Engineer: What is the target, and where is the site?

Analyst: It is a DUF924 domain-containing protein from Pseudomonadota. The site spans helices and loops, with a hydrophobic patch flanked by arginines. Every structure and binding outcome here is predicted by computation, not measured.

Engineer: The target sequence is MTTADEAVGFWRKAGPGAWFAGDAAFDRECARFEQAHMAAARGEHEDWLQASDGALALMILLDQIPRNIYRGTGHAFATDGLARRYALRAIEAGHDQPVEPALRAFFYLPLEHAEDMGDQDYSVELFTALGDKTYLDYAIAHRDVIARFGRFPHRNQALGRVSTAEEQAWLDAGGGF

The starting minibinder, our first incumbent, is SKAEEIIKLLDKKLEEQKEHIKLSPPPHEDEDELYDEVVEIAKDNDELFKELIVKVVKAFANRPNVI

The two are predicted to dock like this:
Amino acid sequence: MTTADEAVGFWRKAGPGAWFAGDAAFDRECARFEQAHMAAARGEHEDWLQASDGALALMILLDQIPRNIYRGTGHAFATDGLARRYALRAIEAGHDQPVEPALRAFFYLPLEHAEDMGDQDYSVELFTALGDKTYLDYAIAHRDVIARFGRFPHRNQALGRVSTAEEQAWLDAGGGF
Amino acid sequence: SKAEEIIKLLDKKLEEQKEHIKLSPPPHEDEDELYDEVVEIAKDNDELFKELIVKVVKAFANRPNVI
Repeated sequence: MTTADEAVGFWRKAGPGAWFAGDAAFDRECARFEQAHMAAARGEHEDWLQASDGALALMILLDQIPRNIYRGTGHAFATDGLARRYALRAIEAGHDQPVEPALRAFFYLPLEHAEDMGDQDYSVELFTALGDKTYLDYAIAHRDVIARFGRFPHRNQALGRVSTAEEQAWLDAGGGF
Repeated sequence: SKAEEIIKLLDKKLEEQKEHIKLSPPPHEDEDELYDEVVEIAKDNDELFKELIVKVVKAFANRPNVI
């Protein structure tokens, strides 16, 4: 059984060079967390929200790991709603605050990943307070896409959505994250 | 069965999504509620659970903004 410490430790050791690279080797490393992801997806670790490291582990398992191990499929996004619910509870409880800034960002990414303007506005607020320019630039870029299209067009294929002409032009120009 | 009812509802929402492009985003509460129903009805079946959570996110995926 994967512990919260194992999930957070793995993520911390991987570092920013691996987190956002879309690298196939890193995706394969993440596959060891598939059962932990599924347990979290069933709500089986809700009690982890009571501490900062447990809450961070839930953000990783629900928001990040599926993007690595189910890349290109609808499952990559299927637990975003639960991650969002847990993120809001964890932030309200202050569990993000003791975590170092590079990892604290992962409490906010579920909001950045939401196809909802209110969540996007809150994401930008949270990343502004974090004080990391690169993270904030990405948060603003995500909000701009939702403001423009109401959704992330780069997810359309995985979610079975037909792109509009404007979305397709944006995709053809290299849009997406 | 309850599982059959949930699956039928998801399939109906997926068909509605294909035909409607001017709807506001659904409230988070509606998607969250259905997700929680899926957790319960697929409690002992990993294959069904994986299938149904994907159906939930697809059924509640946003339509494009249309001006």

Mutated positions always belong to the binder. Take V to G at position 57 and P to A at 64. V57, in helix 3, rests on target F77, A78 and L159; P64, in the tail, on target R151 and T164. Does this improve binding?

Analyst: No, it is predicted to be roughly neutral, so the incumbent stays. G57 loses its contacts and A64 only grazes the target, suggesting neither original side chain is essential.

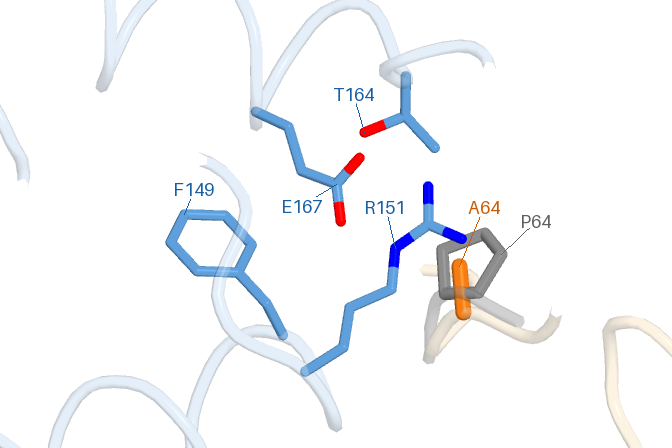
P to A at 64 near target F149, R151 and T164, with the old side chain gray, the new orange and target residues blue. Only one of the repeated predictions is pictured each time, with dashes for its possible hydrogen bonds; the text follows the consensus of the predictions, so the two can differ.

Engineer: Next, D to W at 46, R to Y at 63 and P to I at 64. D46 pairs with target R42, R63 brushes target F149 and R151, and P64 is as before. Worth it?

Analyst: Probably not; binding is predicted to fall sharply, with no reliable placement on the target. Tryptophan cannot replace the salt bridge, which is one possible cause.

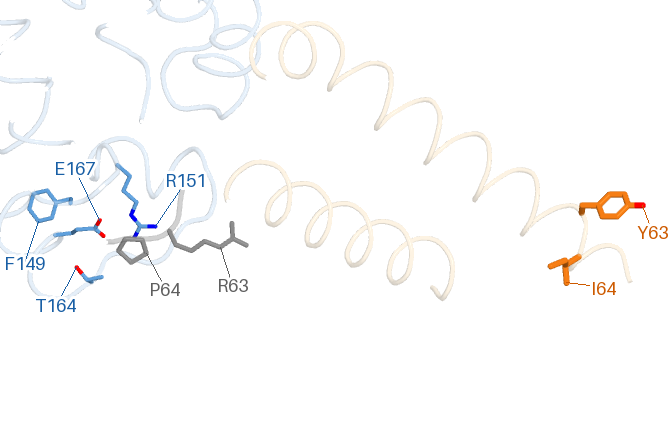
P to I at 64 and R to Y at 63, overlaid on the incumbent's pose near target F149 and R151.

Engineer: Summarise Y to V at 35 with F to N at 49. Y35, in helix 2, hydrogen-bonds to target A41's backbone and touches L82; F49, in helix 3, covers target M38, A41 and R42.

Analyst: Greatly reduced predicted binding, and no dependable pose. Removing both rings probably leaves the hydrophobic patch poorly covered.

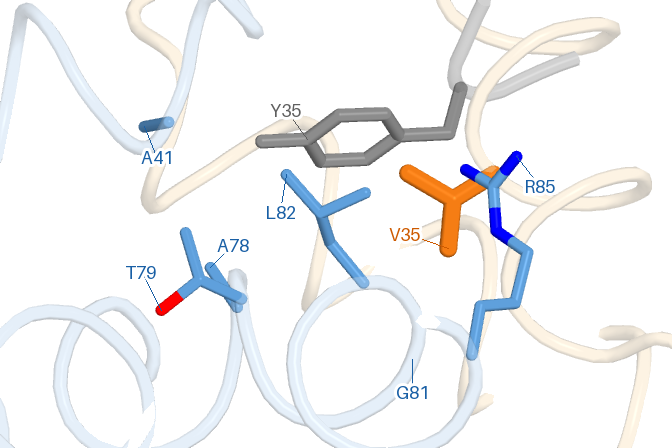
Y to V at 35, overlaid on the incumbent's pose near target A41 and L82.

Engineer: How does A to M at 42, K to E at 43 and N to R at 45 compare? Around this turn, A42 and K43 make backbone hydrogen bonds to target R42, which N45 skims.

Analyst: It falls far short in the prediction, without a settled pose. Added bulk might distort the turn, or the new arginine might repel target R42.

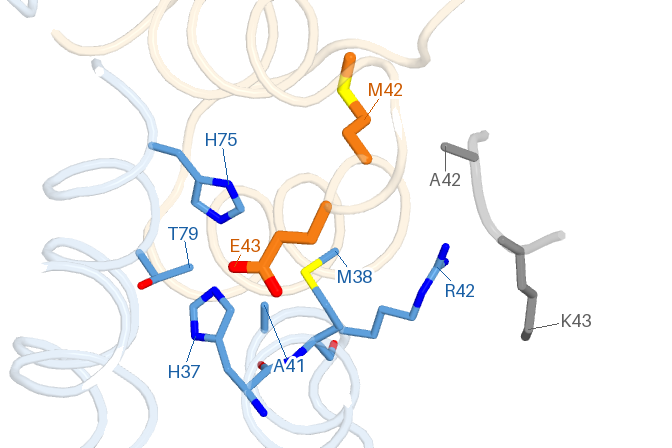
K to E at 43 and A to M at 42, overlaid on the incumbent's pose near target M38 and R42.

Engineer: Now H to Q at 28 and P to E at 64. H28 hydrogen-bonds to target R84 and D119; P64 lies against target R151 and T164. Positive, negative or null?

Analyst: Null, as modelled. Both replacements make only glancing contact, and binder N62 loses its hydrogen bonds while A61 gains one to target R161. These peripheral bonds appear expendable.

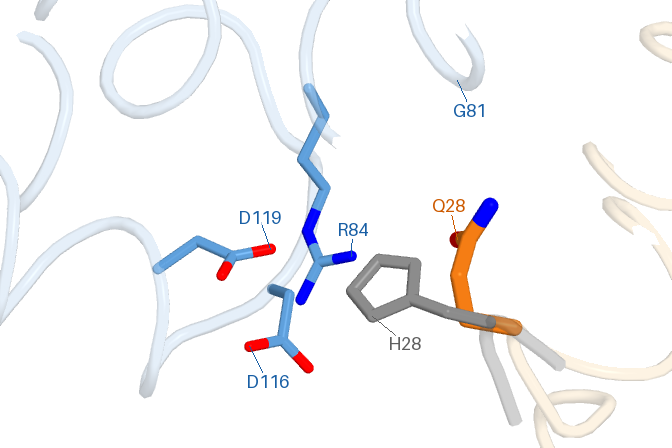
H to Q at 28 near target R84, D116 and D119.

Engineer: Is I to Y at 53, N to R at 62 and P to Y at 64 favourable? I53 sits on target H75 and A78, N62 bonds to target E115, G150 and R151, and P64 is as before.

Analyst: No, it is predicted to be unfavourable. Y53 adds a hydrogen bond to target H37, Y64 adds one to target F149's backbone, and R62 keeps only the bond to target R151. The contacts leave the cause unclear, though tyrosine may crowd the central patch.

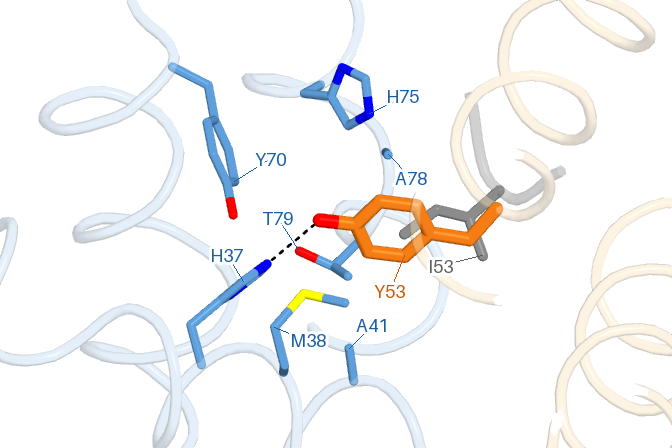
I to Y at 53 among target H37, M38, H75 and A78.

Engineer: Try A to D at 61 with P to E at 64. A61 touches target R161, and P64 target R151 and T164. Does binding improve?

Analyst: No, the predicted effect is roughly neutral. E64 makes little contact. D61 forms a salt bridge with target R161 but sits near target E115, so attraction and repulsion may cancel.

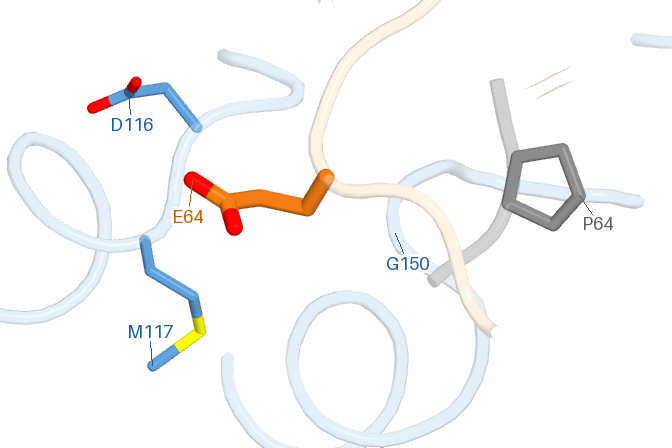
P to E at 64 near target D116, M117 and G150, with the old binder superposed on the new pose.

Engineer: What about D to Q at 44, F to G at 49 and R to Q at 63? D44 skims target R42, F49 covers target M38, A41 and R42, and R63 brushes target F149 and R151. Worth it?

Analyst: Probably not; a steep drop is expected, and no convincing pose emerges. Losing F49 is again a plausible cause, since glycine offers no packing and tends to destabilise helices.

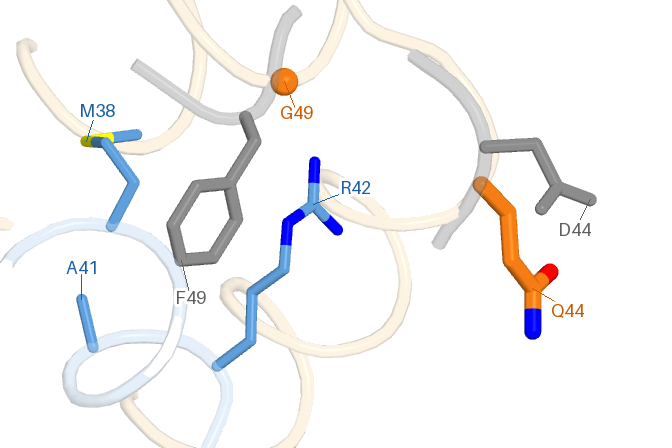
F to G at 49 and D to Q at 44, overlaid on the incumbent's pose near target M38, A41 and R42.

Engineer: Summarise Y to F at 35, D to M at 44 and V to A at 54. Y35 bonds to target A41, D44 skims target R42, and V54 rests on target G74 and H75.

Analyst: Much reduced binding is predicted. M44 now meets target R42, but F35 lacks the hydrogen-bonding hydroxyl and A54 loses contact. Binder F49, I53 and V57 also shed contacts, suggesting a loosened core interface.

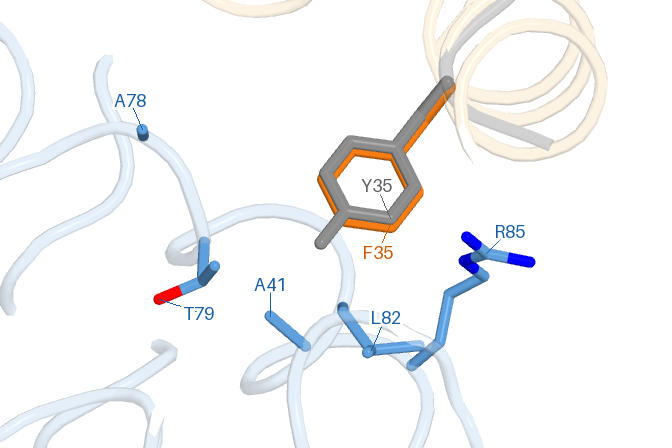
Y to F at 35 near target A41, T79 and L82.

Engineer: How does D to E at 32 with A to S at 61 compare? D32 pairs with target R85, and A61 touches target R161.

Analyst: It closely matches the incumbent's predicted affinity. E32 pairs with target R84 instead, and S61 hydrogen-bonds to target R161. Neighbouring arginines seem to accommodate either acid at 32.

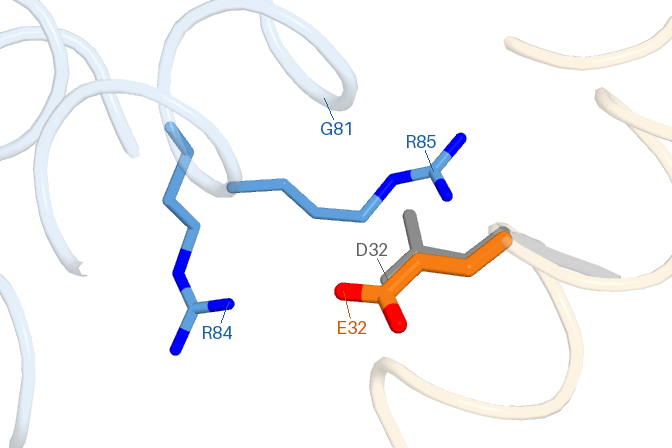
D to E at 32 beside target R84 and R85.

Engineer: Consider H to E at 28 and P to V at 64. H28 bonds to target R84 and D119, and P64 meets target R151 and T164. Positive, negative or null?

Analyst: Null, by prediction. Neither replacement holds a contact, which again suggests these edges contribute little.

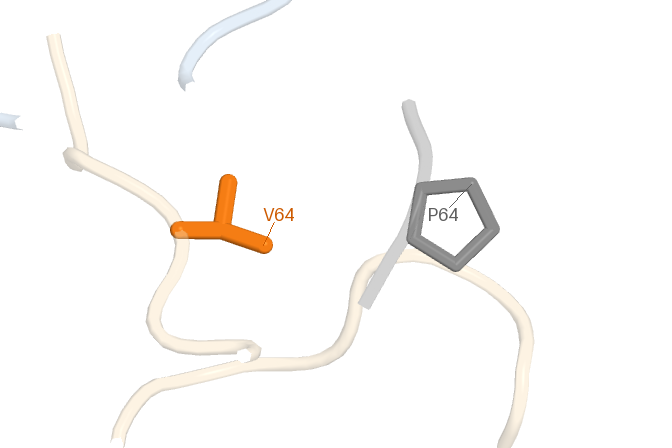
P to V at 64, with the old binder superposed on the new pose.

Engineer: Is L to I at 10 with K to E at 22 favourable? Both lie in helix 1, without lasting target contact.

Analyst: Yes, it is predicted to be favourable, and becomes the incumbent with both mutations. Neither new residue engages the target, so contacts don't explain the gain. Altered helix packing or a more negative charge facing an arginine-rich site might contribute.

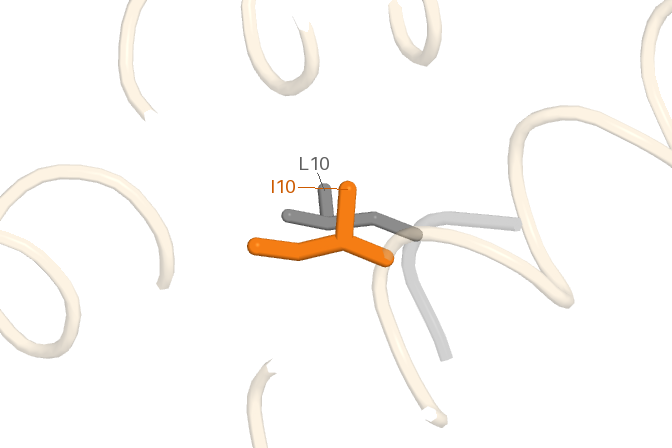
L to I at 10, with no target residue close enough to show.

Engineer: On that incumbent, take D to W at 32, Y to W at 35 and K to Y at 50. D32 pairs with target R85, Y35 bonds to target A41, and K50 pairs with target E34. Does binding improve?

Analyst: No, predicted binding is far worse. All the new rings touch the target and W35 keeps the hydrogen bond, but the salt bridges vanish and binder H28 loses its bonds. Extra bulk apparently cannot substitute for matched charges.

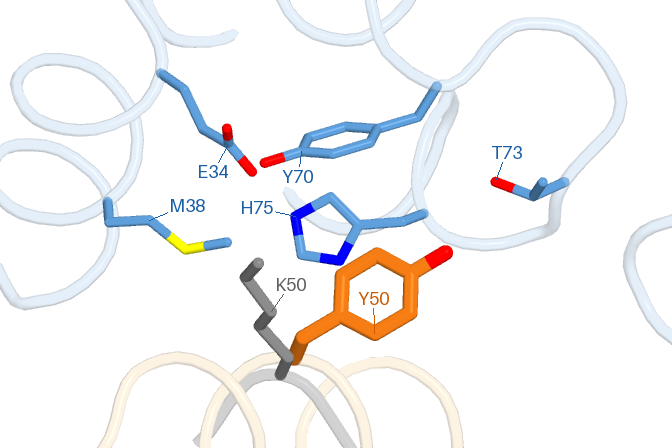
K to Y at 50 near target E34, M38, Y70 and H75.

Engineer: Next, A to D at 61, P to D at 64 and N to H at 65. A61 touches target L159 and R161, P64 target R151 and T164, and N65 shares a backbone hydrogen bond with target F149. Worth it?

Analyst: Probably not; binding is predicted to fall. D61 pairs with target R151 and R161, still near E115, while D64 detaches and H65 loses the bond. Since D61 was tolerated earlier, the tail mutations are likelier causes.

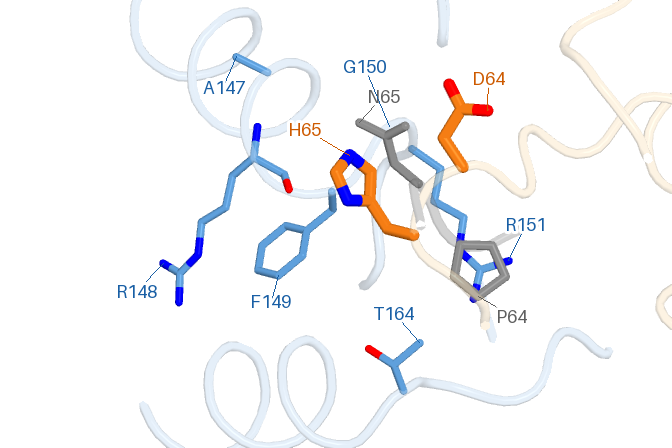
N to H at 65 and P to D at 64 near target F149, R151 and T164.

Engineer: Summarise D to P at 32, A to V at 42 and D to N at 46. The aspartates pair with target R85 and R42 respectively, and A42 grazes target R42.

Analyst: Sharply reduced predicted binding, with no trustworthy pose. Both acids are gone, and proline may also disrupt helix 2.

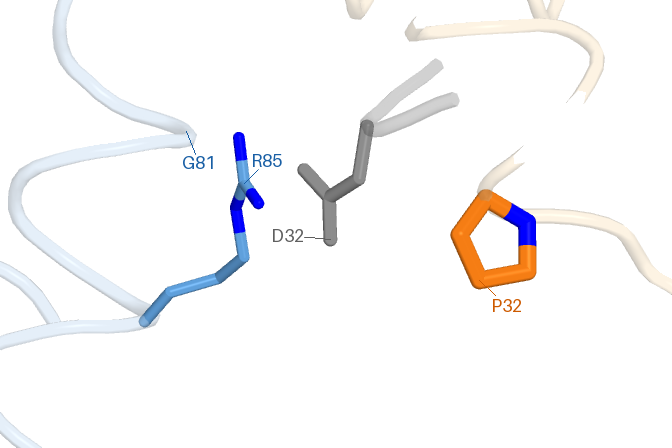
D to P at 32, overlaid on the incumbent's pose near target G81 and R85.

Engineer: How does K to F at 50, A to K at 61 and N to S at 65 compare? K50 pairs with target E34, A61 touches target L159 and R161, and N65 bonds to target F149.

Analyst: It falls short in predicted affinity. F50 lies on target M38 and H75, and K61 reaches target E115's backbone. Losing the salt bridge at 50 and the hydrogen bond at 65 may outweigh those contacts.

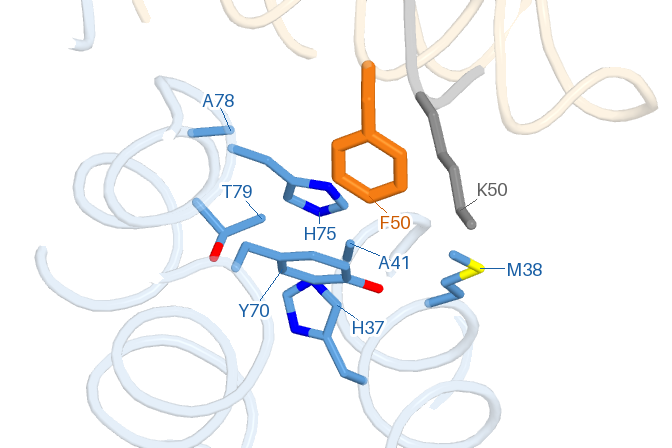
K to F at 50 near target M38, Y70 and H75.

Engineer: Take N to Q at 45, R to Q at 63 and P to H at 64. N45 skims target R42, R63 brushes target R151, and P64 meets target R151 and T164. Positive, negative or null?

Analyst: Strongly negative in the prediction, with no credible placement. The old contacts hardly explain this, though every variant changing N45 or R63 fares similarly, so they may support the binder's shape.

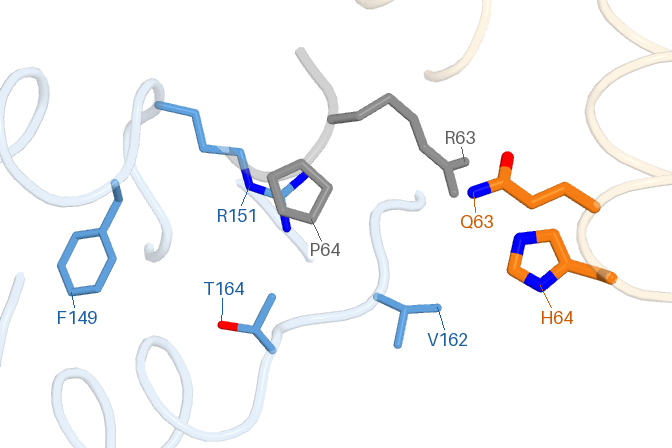
P to H at 64 and R to Q at 63, overlaid on the incumbent's pose near target R151 and T164.

Engineer: Is P to K at 26, E to Q at 31 and N to Q at 62 favourable? P26 and E31 have no lasting contacts; N62 bonds to target E115, G150 and R151.

Analyst: Yes, it is predicted to be favourable, and all three carry forward. K26 and Q31 stay off the target, while Q62 bonds to target L159's backbone. Binder P64 lifts away, N65 gains a bond to target F149's backbone, and I67 settles on target G150. The reseated tail may help, but no mutation is isolated.

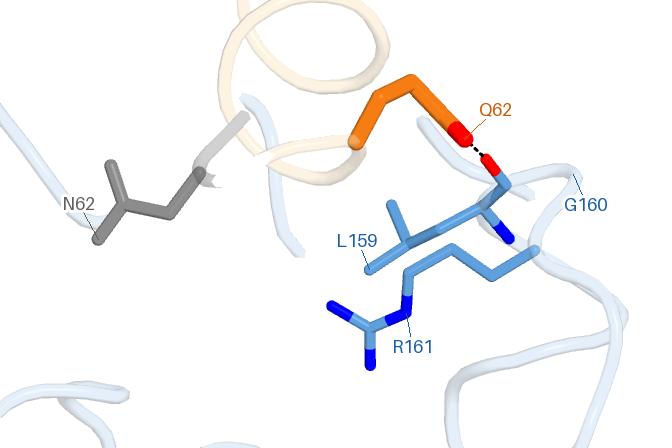
N to Q at 62 near target L159, G160 and R161, with the old binder superposed on the new pose.

Engineer: Which design is best overall?

Analyst: That one, carrying I10, E22, K26, Q31 and Q62. Its modelled interface is confident, and its predicted binding far exceeds the start's. Its sequence is SKAEEIIKLIDKKLEEQKEHIELSPKPHEDQDELYDEVVEIAKDNDELFKELIVKVVKAFAQRPNVI

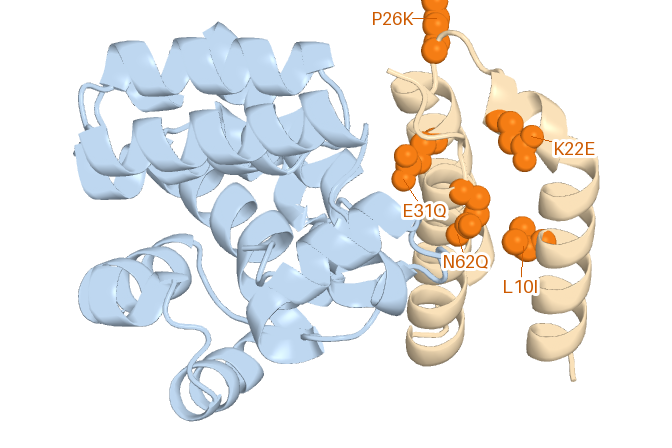
The final complex, with the target pale blue, the binder pale orange and mutated side chains as orange spheres.

Engineer: What does this target want from a binder?

Analyst: The predictions favor a hydrophobic centre ringed by matched charges, though grouped mutations make individual roles inferences. Keep binder F49 over target M38 and A41, tyrosine at 35 for its hydrogen bond, and aliphatic I53 and V54 against target H75. Keep acids at binder 32 and 46 facing target arginines, and lysine at 50 facing target E34. The best design also holds its tail against target L159, F149 and G150 through Q62, N65 and I67.

Binder positions 28, 57, 61 and 64 tolerate some substitutions. The predictions argue against shrinking the central aromatics, trading salt bridges for rings, or disturbing R63 or the turn from 42 to 45.